Researcher: A phenylalanine sits on a loop of this target, between a lysine and a glycine, and the binder lies against it. The target is an archaeal tRNA intron endonuclease catalytic domain-containing protein, and the binder is a 65-residue minibinder.

Target sequence: MRFNLKNGRIFFRDRSLRNSLINEGYSVTGKKDFYLDPLEALYLVRERGAVLVYEGTELPSSELDRILGVDRRKYAVYRDLRKRGYSIGPDLYLRRENVAVKIFSPRDKLDNVKLSDFLAAIVDDDLDCTYFMVKCVDVSGEFNGFDDYFGEGVGEFSDQEKKNLHDDLVKRGCRVKSGLKFGTEFIAYVKRDEVHSRYMVKILRSGMEWIEIAGLARVAHGVKKVLLLALPGPDFLYFSITWFRP

Starting binder: MESFADLFDLPLSDREWDRFAKFLRAVEDDDRDEMRKAFSKMSSDLKEWVRSNYGDYLRFIEDLE

Backbone model:
């Protein structure tokens, strides 16, 4: 495979190659000259044996991310997921999973993130990628307020947000206990016959970092629970955070 | 009581995360034998973190030295 860099664009003219690349899920455009996204071209050079030529000279693979203006973390995520067989484009959208991938550093705060349905890719300074699925969930259980009358209460609430979260979970039909041993405010039971709680419930607070959420989600996975982030407000919003191991 | 934030600074393998999760499961079940087994299999760094950060929950661990 041979591609040409000219006027800041990456192109080739072989129709058979165009058809092959489209079949493999690459974003090829154009009619006479066929154009590739810089991210996909970088992947093809580094992983698939392609060469990129500029003014008759073959460009070195090691400098291509800088030359093409490709963000190193974006490439690390694209490469990792593509090599694992995911259908992913230059926009970091997983077509089969129907979810956008959003990139974070471990110490990025959640304060500036509008939570919605997405795949969080946590990329460290070594470009190692760890993934967590974020989904808005409707929390509902089989308990009524009468069950709390016969159960153990959670301890004293010195924090109004913690009390409000407790009351919202109970209103939604959950049986609620202290989550302190799991690093969360609460654990929650959903069904009457559950031996172990379904959820670990963490209040989203100012200054929380992705590395903390990632650690809690890994623990939740190991103890067979689902981590919920609870967003305070007039009504609580709940987001499940699950360790995604591609 | 303790935030898991300090745990994130430890470079824990998937196996070490599994050991810690098994320990927490045993704590939830009040299963002392499984607490001892899971704790004994932890790396030294993870053991030190668990001793330092699980105050009243760790009274049963103090017998495992």
């Amino acid at each position: 495979m041979r591609f040409n860099l000219k006027n800041g664009r990456i192109f080739f003219r072989d129709r058979s190659l165009r058809n092959s690349l489209i079949n493999e899920g690459y974003s090829v455009t154009g009619k006479k000259d066929f154009y590739l996204d810089p991210l996909e071209a970088l992947y093809l050079v580094r992983e698939r044996g392609a060469v990129l030529v500029y003014e008759g000279t073959e460009l070195p693979s090691s400098e291509l991310d800088r030359i093409l203006g490709v963000d190193r973390r974006k490439y690390a995520v694209y490469r990792d997921l593509r090599k694992r067989g995911y259908s992913i484009g230059p926009d970091l959208y997983l077509r089969r999973e129907n979810v956008a991938v959003k990139i974070f550093s471990p110490r990025d705060k959640l304060d500036n993130v509008k939570l919605s349905d997405f795949l969080a890719a946590i990329v460290d300074d070594d470009l190692d990628c760890t993934y967590f699925m974020v989904k808005c969930v409707d929390v509902s259980g089989e308990f009524n307020g009468f069950d709390d009358y016969f159960g153990e209460g959670v301890g004293e609430f010195s924090d109004q947000e913690k009390k409000n979260l407790h009351d919202d979970l109970v209103k939604r039909g959950c049986r609620v206990k202290s989550g302190l041993k799991f690093g969360t405010e609460f654990i929650a039971y959903v069904k009457r016959d559950e031996v172990h709680s379904r959820y670990m419930v963490k209040i989203l607070r100012s200054g929380m970092e992705w590395i903390e959420i990632a650690g809690l989600a890994r623990v939740a996975h190991g103890v067979k629970k689902v981590l919920l982030l609870a967003l305070p407000g007039p009504d609580f919003l709940y987001f499940s955070i699950t360790w995604f191991r591609p | 009581m303790e935030s898991f934030a300090d745990l994130f600074d430890l470079p824990l393998s998937d196996r070490e995360w599994d050991r810690f999760a098994k320990f927490l499961r045993a704590v939830e079940d009040d299963d002392r034998d499984e607490m001892r087994k899971a704790f004994s299999k932890m790396s030294s760094d993870l053991k030190e973190w668990v001793r330092s950060n699980y105050g009243d929950y760790l009274r049963f661990i103090e017998d495992l030295e």

How do they fit together?

Modeller: That residue is the target's F182. Its loop and the helix running through G215, V219 and V223 form a largely nonpolar patch, bordered by the basic R107, K181 and K225. The binder covers it mainly with its first two helices. Every structure and every effect on binding here comes from computation, and none from experiment.

Researcher: The binder's E28 lies against the target's F182 and H196 and forms a salt bridge with K225. What does the swap E28->M do?

Modeller: It is predicted to weaken binding, and the variant has no reliable placement on the target. Methionine keeps a long side chain but cannot pair with lysine, so the missing charge is a likely cause.

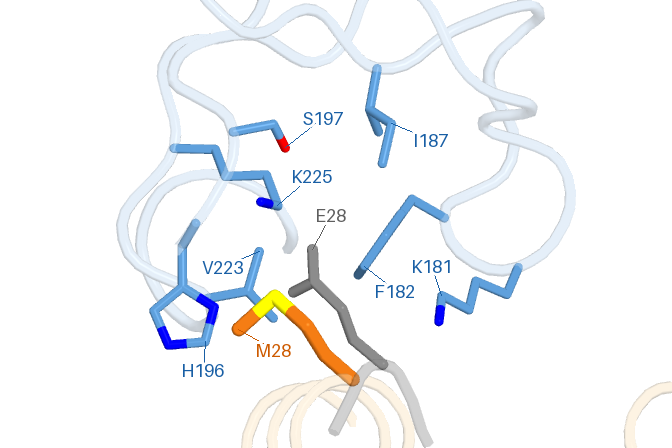
E28->M near the target's F182, H196 and K225, with the old side chain gray, the new one orange and target residues blue. Each close-up shows one of several predicted models, with close polar atoms joined by dashes; only those that persist from model to model count as bonds in the text.

Researcher: What about E28->A together with L24->T? The binder's L24 also rests on F182.

Modeller: The modelled interface deteriorates sharply, leaving the binder's position uncertain. Both swaps shorten side chains that cover F182, and alanine also gives up the salt bridge. Either could be responsible.

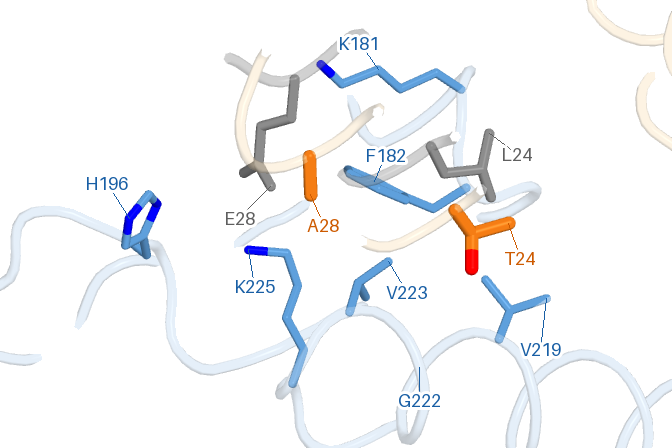
E28->A and L24->T with the target's F182, H196, V223 and K225.

Researcher: The binder's D29 hydrogen-bonds to the target's H196, and Y57, in helix 5, leans on K181. How do D29->N and Y57->H fare?

Modeller: Predicted binding is essentially unchanged, so the starting binder remains the working design. N29 only grazes H196, H57 makes no lasting contact, and the binder's R25 is no longer close to the target's K225. The two original contacts seem dispensable, unless reduced repulsion offsets their loss.

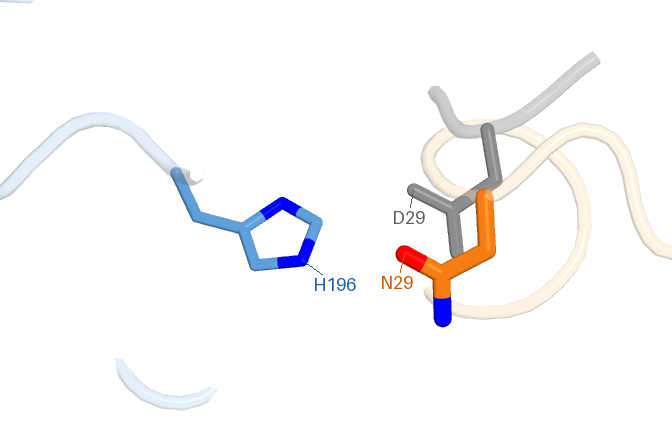
D29->N beside the target's H196.

Researcher: R25 itself touches H196 and V223, hydrogen-bonding to the histidine and to the valine's backbone, with the like-charged K225 nearby. What happens with R25->M?

Modeller: The calculation is indifferent, and the swap is not kept. M25 retains only the contact with V223. Losing hydrogen bonds and shedding an awkward positive charge may roughly cancel.

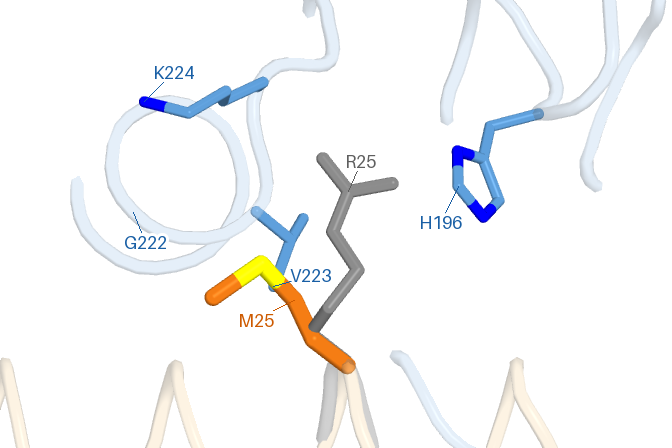
R25->M with the target's H196, G222, V223 and K224.

Researcher: In helix 1, the binder's F4 nestles among the target's F182, G183, L216 and V219. In helix 2, V27 touches K181. What of F4->Q with V27->Y?

Modeller: That pair is disfavored by the calculation, and no dependable arrangement emerges. Glutamine is probably a poor substitute for a ring in such a greasy spot, but tyrosine might also crowd K181.

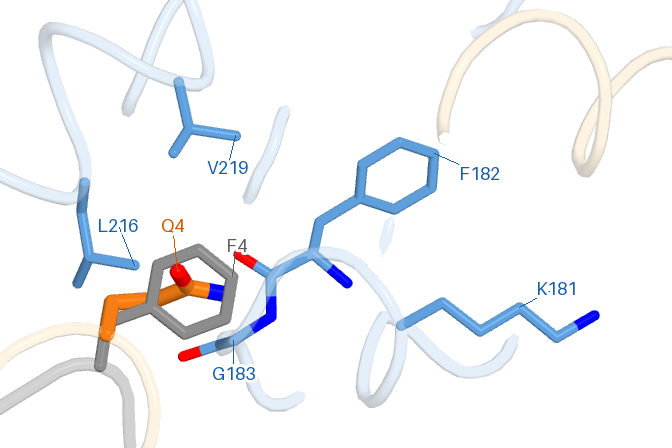
F4->Q with the target's F182, G183, L216 and V219.

Researcher: Suppose L24->W enlarges the side chain on F182, while D29->N alters the hydrogen-bond partner of H196.

Modeller: The variant is computed to be strongly unfavorable, and its docking is unresolved. N29 was tolerated alongside H57, so suspicion falls on the bulky tryptophan, although it is never tested alone. Variants with a smaller and a larger residue at 24 both fare badly, which suggests a snug fit.

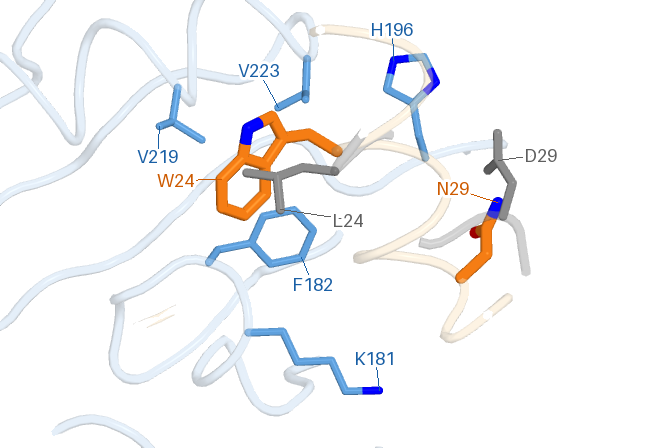
L24->W and D29->N with the target's F182, H196, V219 and V223.

Researcher: The binder's E2, in the opening loop, has no regular partner, while F20 sits against the target's V219. How about E2->L and F20->R?

Modeller: Together they are predicted to impair binding severely, with no trustworthy complex to inspect. Arginine would put a charge by a nonpolar valine and near the target's R218, and might disturb the binder's own core. A contribution from L2 cannot be excluded.

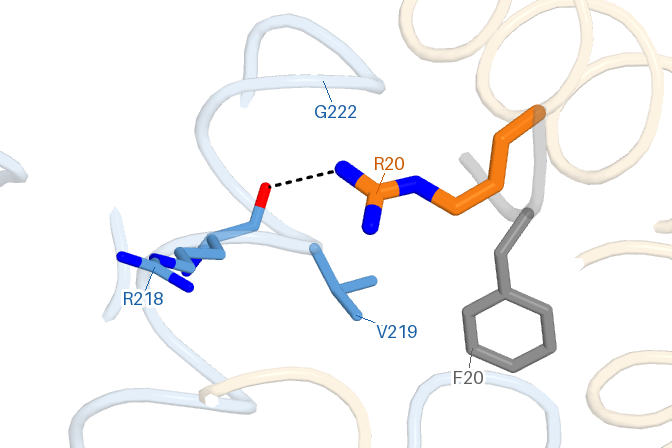
F20->R with the target's R218, V219 and G222.

Researcher: And F20->S, at that same V219 contact, combined with F8->Y? The binder's F8 lies along the target's I211, E212 and G215.

Modeller: The modelled interface deteriorates, and the binding geometry is again uncertain. Like arginine, serine removes a hydrophobic ring from position 20, a possible common cause. The tyrosine's added hydroxyl could also be hard to accommodate against the target helix.

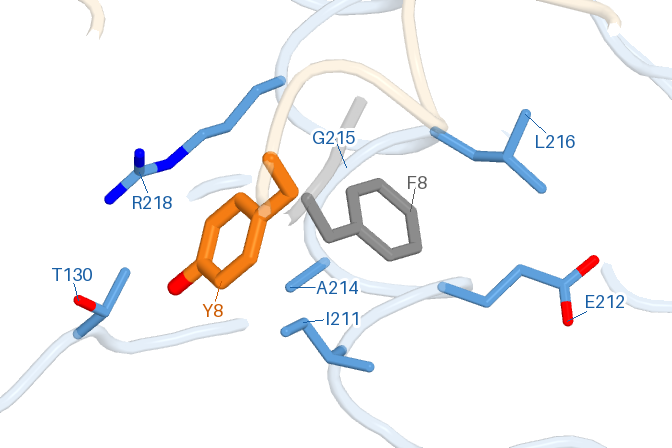
F8->Y with the target's I211, E212, G215 and L216.

Researcher: The binder's W17 covers G215, R218 and V219 on that helix. What does W17->F give?

Modeller: It is predicted to strengthen binding, and this variant becomes the working design. F17 touches the same residues, so the smaller ring may simply seat better. Elsewhere, the binder's E2 gains a salt bridge to K162 and a backbone hydrogen bond with K202, while approaching the like-charged E185. R25 loses its hydrogen bond to H196. The contacts don't reveal which shift matters.

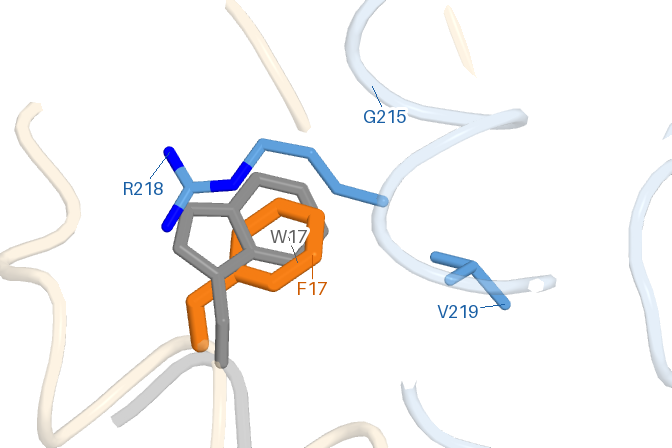
W17->F with the target's G215, R218 and V219.

Researcher: In this working design, F8 rests on the target's E212 and G215. What about F8->E?

Modeller: The swap is computed to be unfavorable and is dropped. E8 merely brushes I211, and the binder's F17 loses contact with V219. Glycine leaves an open stretch of helix that a flat ring can cover. Glutamate probably covers it poorly and may be repelled by E212.

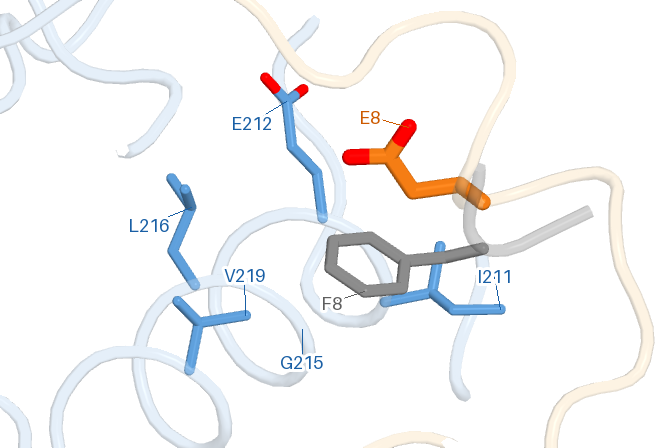
F8->E with the target's I211, E212, G215 and V219.

Researcher: The binder's Y57 now has only a glancing contact with the target's K181. How does Y57->E turn out?

Modeller: The modelled interface improves, and E57 joins F17 in the working design. The glutamate forms a salt bridge with K181, while E2 moves away from both K162 and E185. Charge pairing seems to be what helps, since neither tyrosine nor the earlier histidine offers the lysine a negative charge.

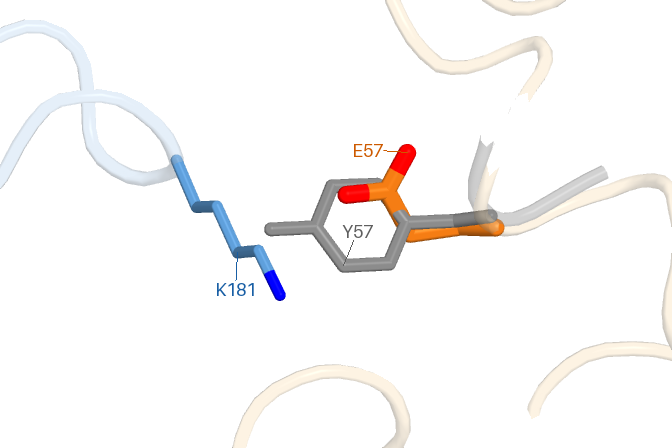
Y57->E beside the target's K181.

Researcher: R25 now sits near another positive residue, the target's K224. What does R25->M do in this setting?

Modeller: Predicted binding stays about level, so arginine remains. M25 settles against V223, and E2 regains its salt bridge with K162 along with its proximity to E185. Any relief from repulsion appears too small to matter or is offset.

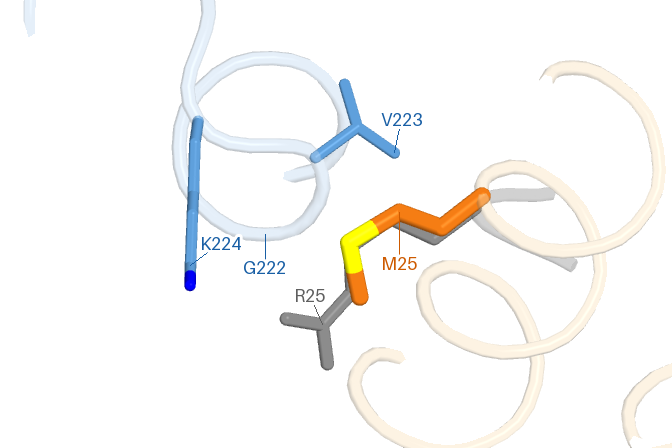
R25->M with the target's G222, V223 and K224.

Researcher: The binder's D9 forms a salt bridge with the target's R107, and A21 faces G222. What comes of D9->E with A21->T?

Modeller: The pair is favored by the calculation, and both are carried forward. E9 keeps the salt bridge, and T21 reaches V219 as well as G222. The binder's F4 regains contact with V219 while F20 loses it. Threonine may fill space beside the glycine, or glutamate may reach the arginine more comfortably; their effects cannot be separated.

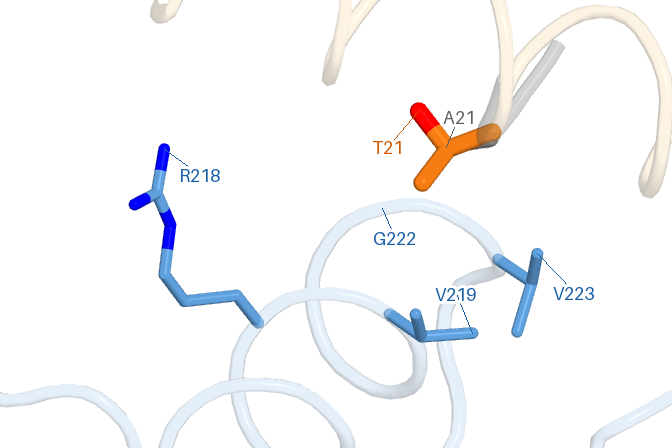
A21->T with the target's R218, V219, G222 and V223.

Researcher: With those in place, R25 lies against V223 and K224, still close to the lysine's charge. What is the effect of R25->M here?

Modeller: The modelled interface holds steady, and the working design keeps R25. Methionine touches V223 but not K224. A long side chain reaching the valine seems to serve about equally well with or without a charge.

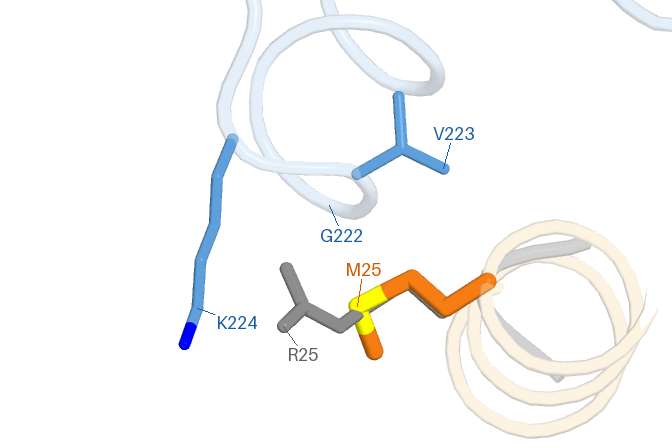
R25->M alongside the target's G222, V223 and K224.

Researcher: The binder's M1 touches the target's L180, while E34, in helix 3, has no persistent contact. What about M1->G and E34->G?

Modeller: They are predicted to improve binding, and both enter the working design. Neither glycine makes a stable contact with the target, so the contacts don't explain the gain, and neither swap can be credited alone.

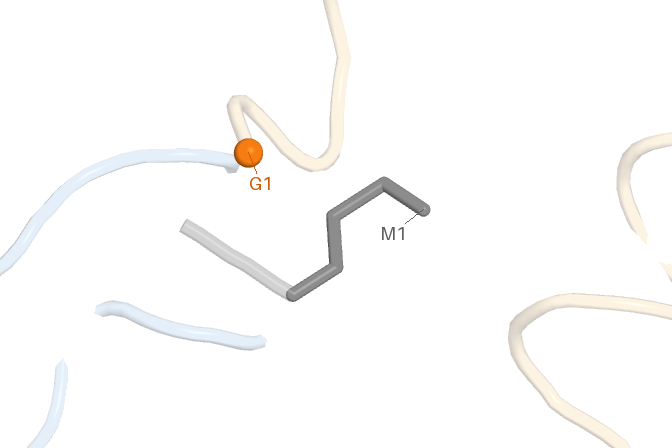
M1->G, with the old binder laid onto the new pose and no target residue near enough to draw.

Researcher: Which design comes out best overall?

Modeller: That last variant, carrying M1->G, D9->E, W17->F, A21->T, E34->G and Y57->E. Its predicted binding is far better than that of the starting binder, and its interface is modelled with confidence.

Final binder: GESFADLFELPLSDREFDRFTKFLRAVEDDDRDGMRKAFSKMSSDLKEWVRSNYGDELRFIEDLE

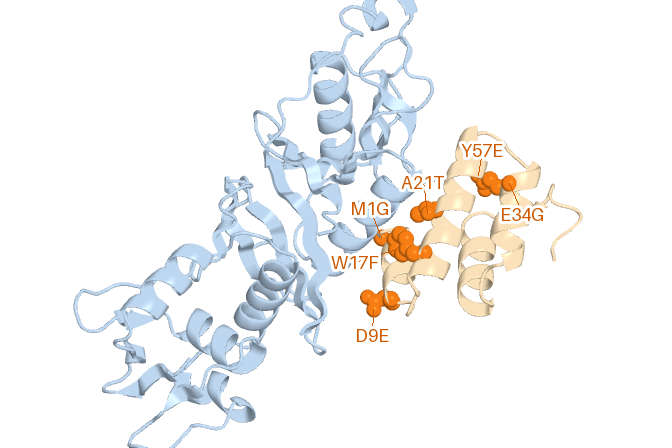
The final complex, with the target pale blue, the binder pale orange and side chains that differ from the start as orange spheres.

Researcher: So what does this target want from a binder?

Modeller: The predictions favor a closely fitted nonpolar center. The binder's F4 and L24 cover the target's F182, while F8 and F17 lie along the helix bearing G215 and V219. Phenylalanine is preferred to tryptophan at 17, and a small residue such as threonine suits position 21, opposite G222. F20 looks worth keeping, perhaps for the fold, though it no longer touches the target.

Around that center, they favor acidic side chains facing the target's basic ones: E28 with K225, E57 with K181 and E9 with R107. The binder's D14 also pairs with R218, but is untested. Position 25 accepts arginine or methionine, and 29 appears to tolerate asparagine.

The clearest things to avoid, by these predictions, are replacing E28 with an uncharged residue and putting glutamate at 8. Polar residues at 4 or 20 and a much smaller or larger one at 24 also look unfavorable, though that evidence comes only from paired swaps.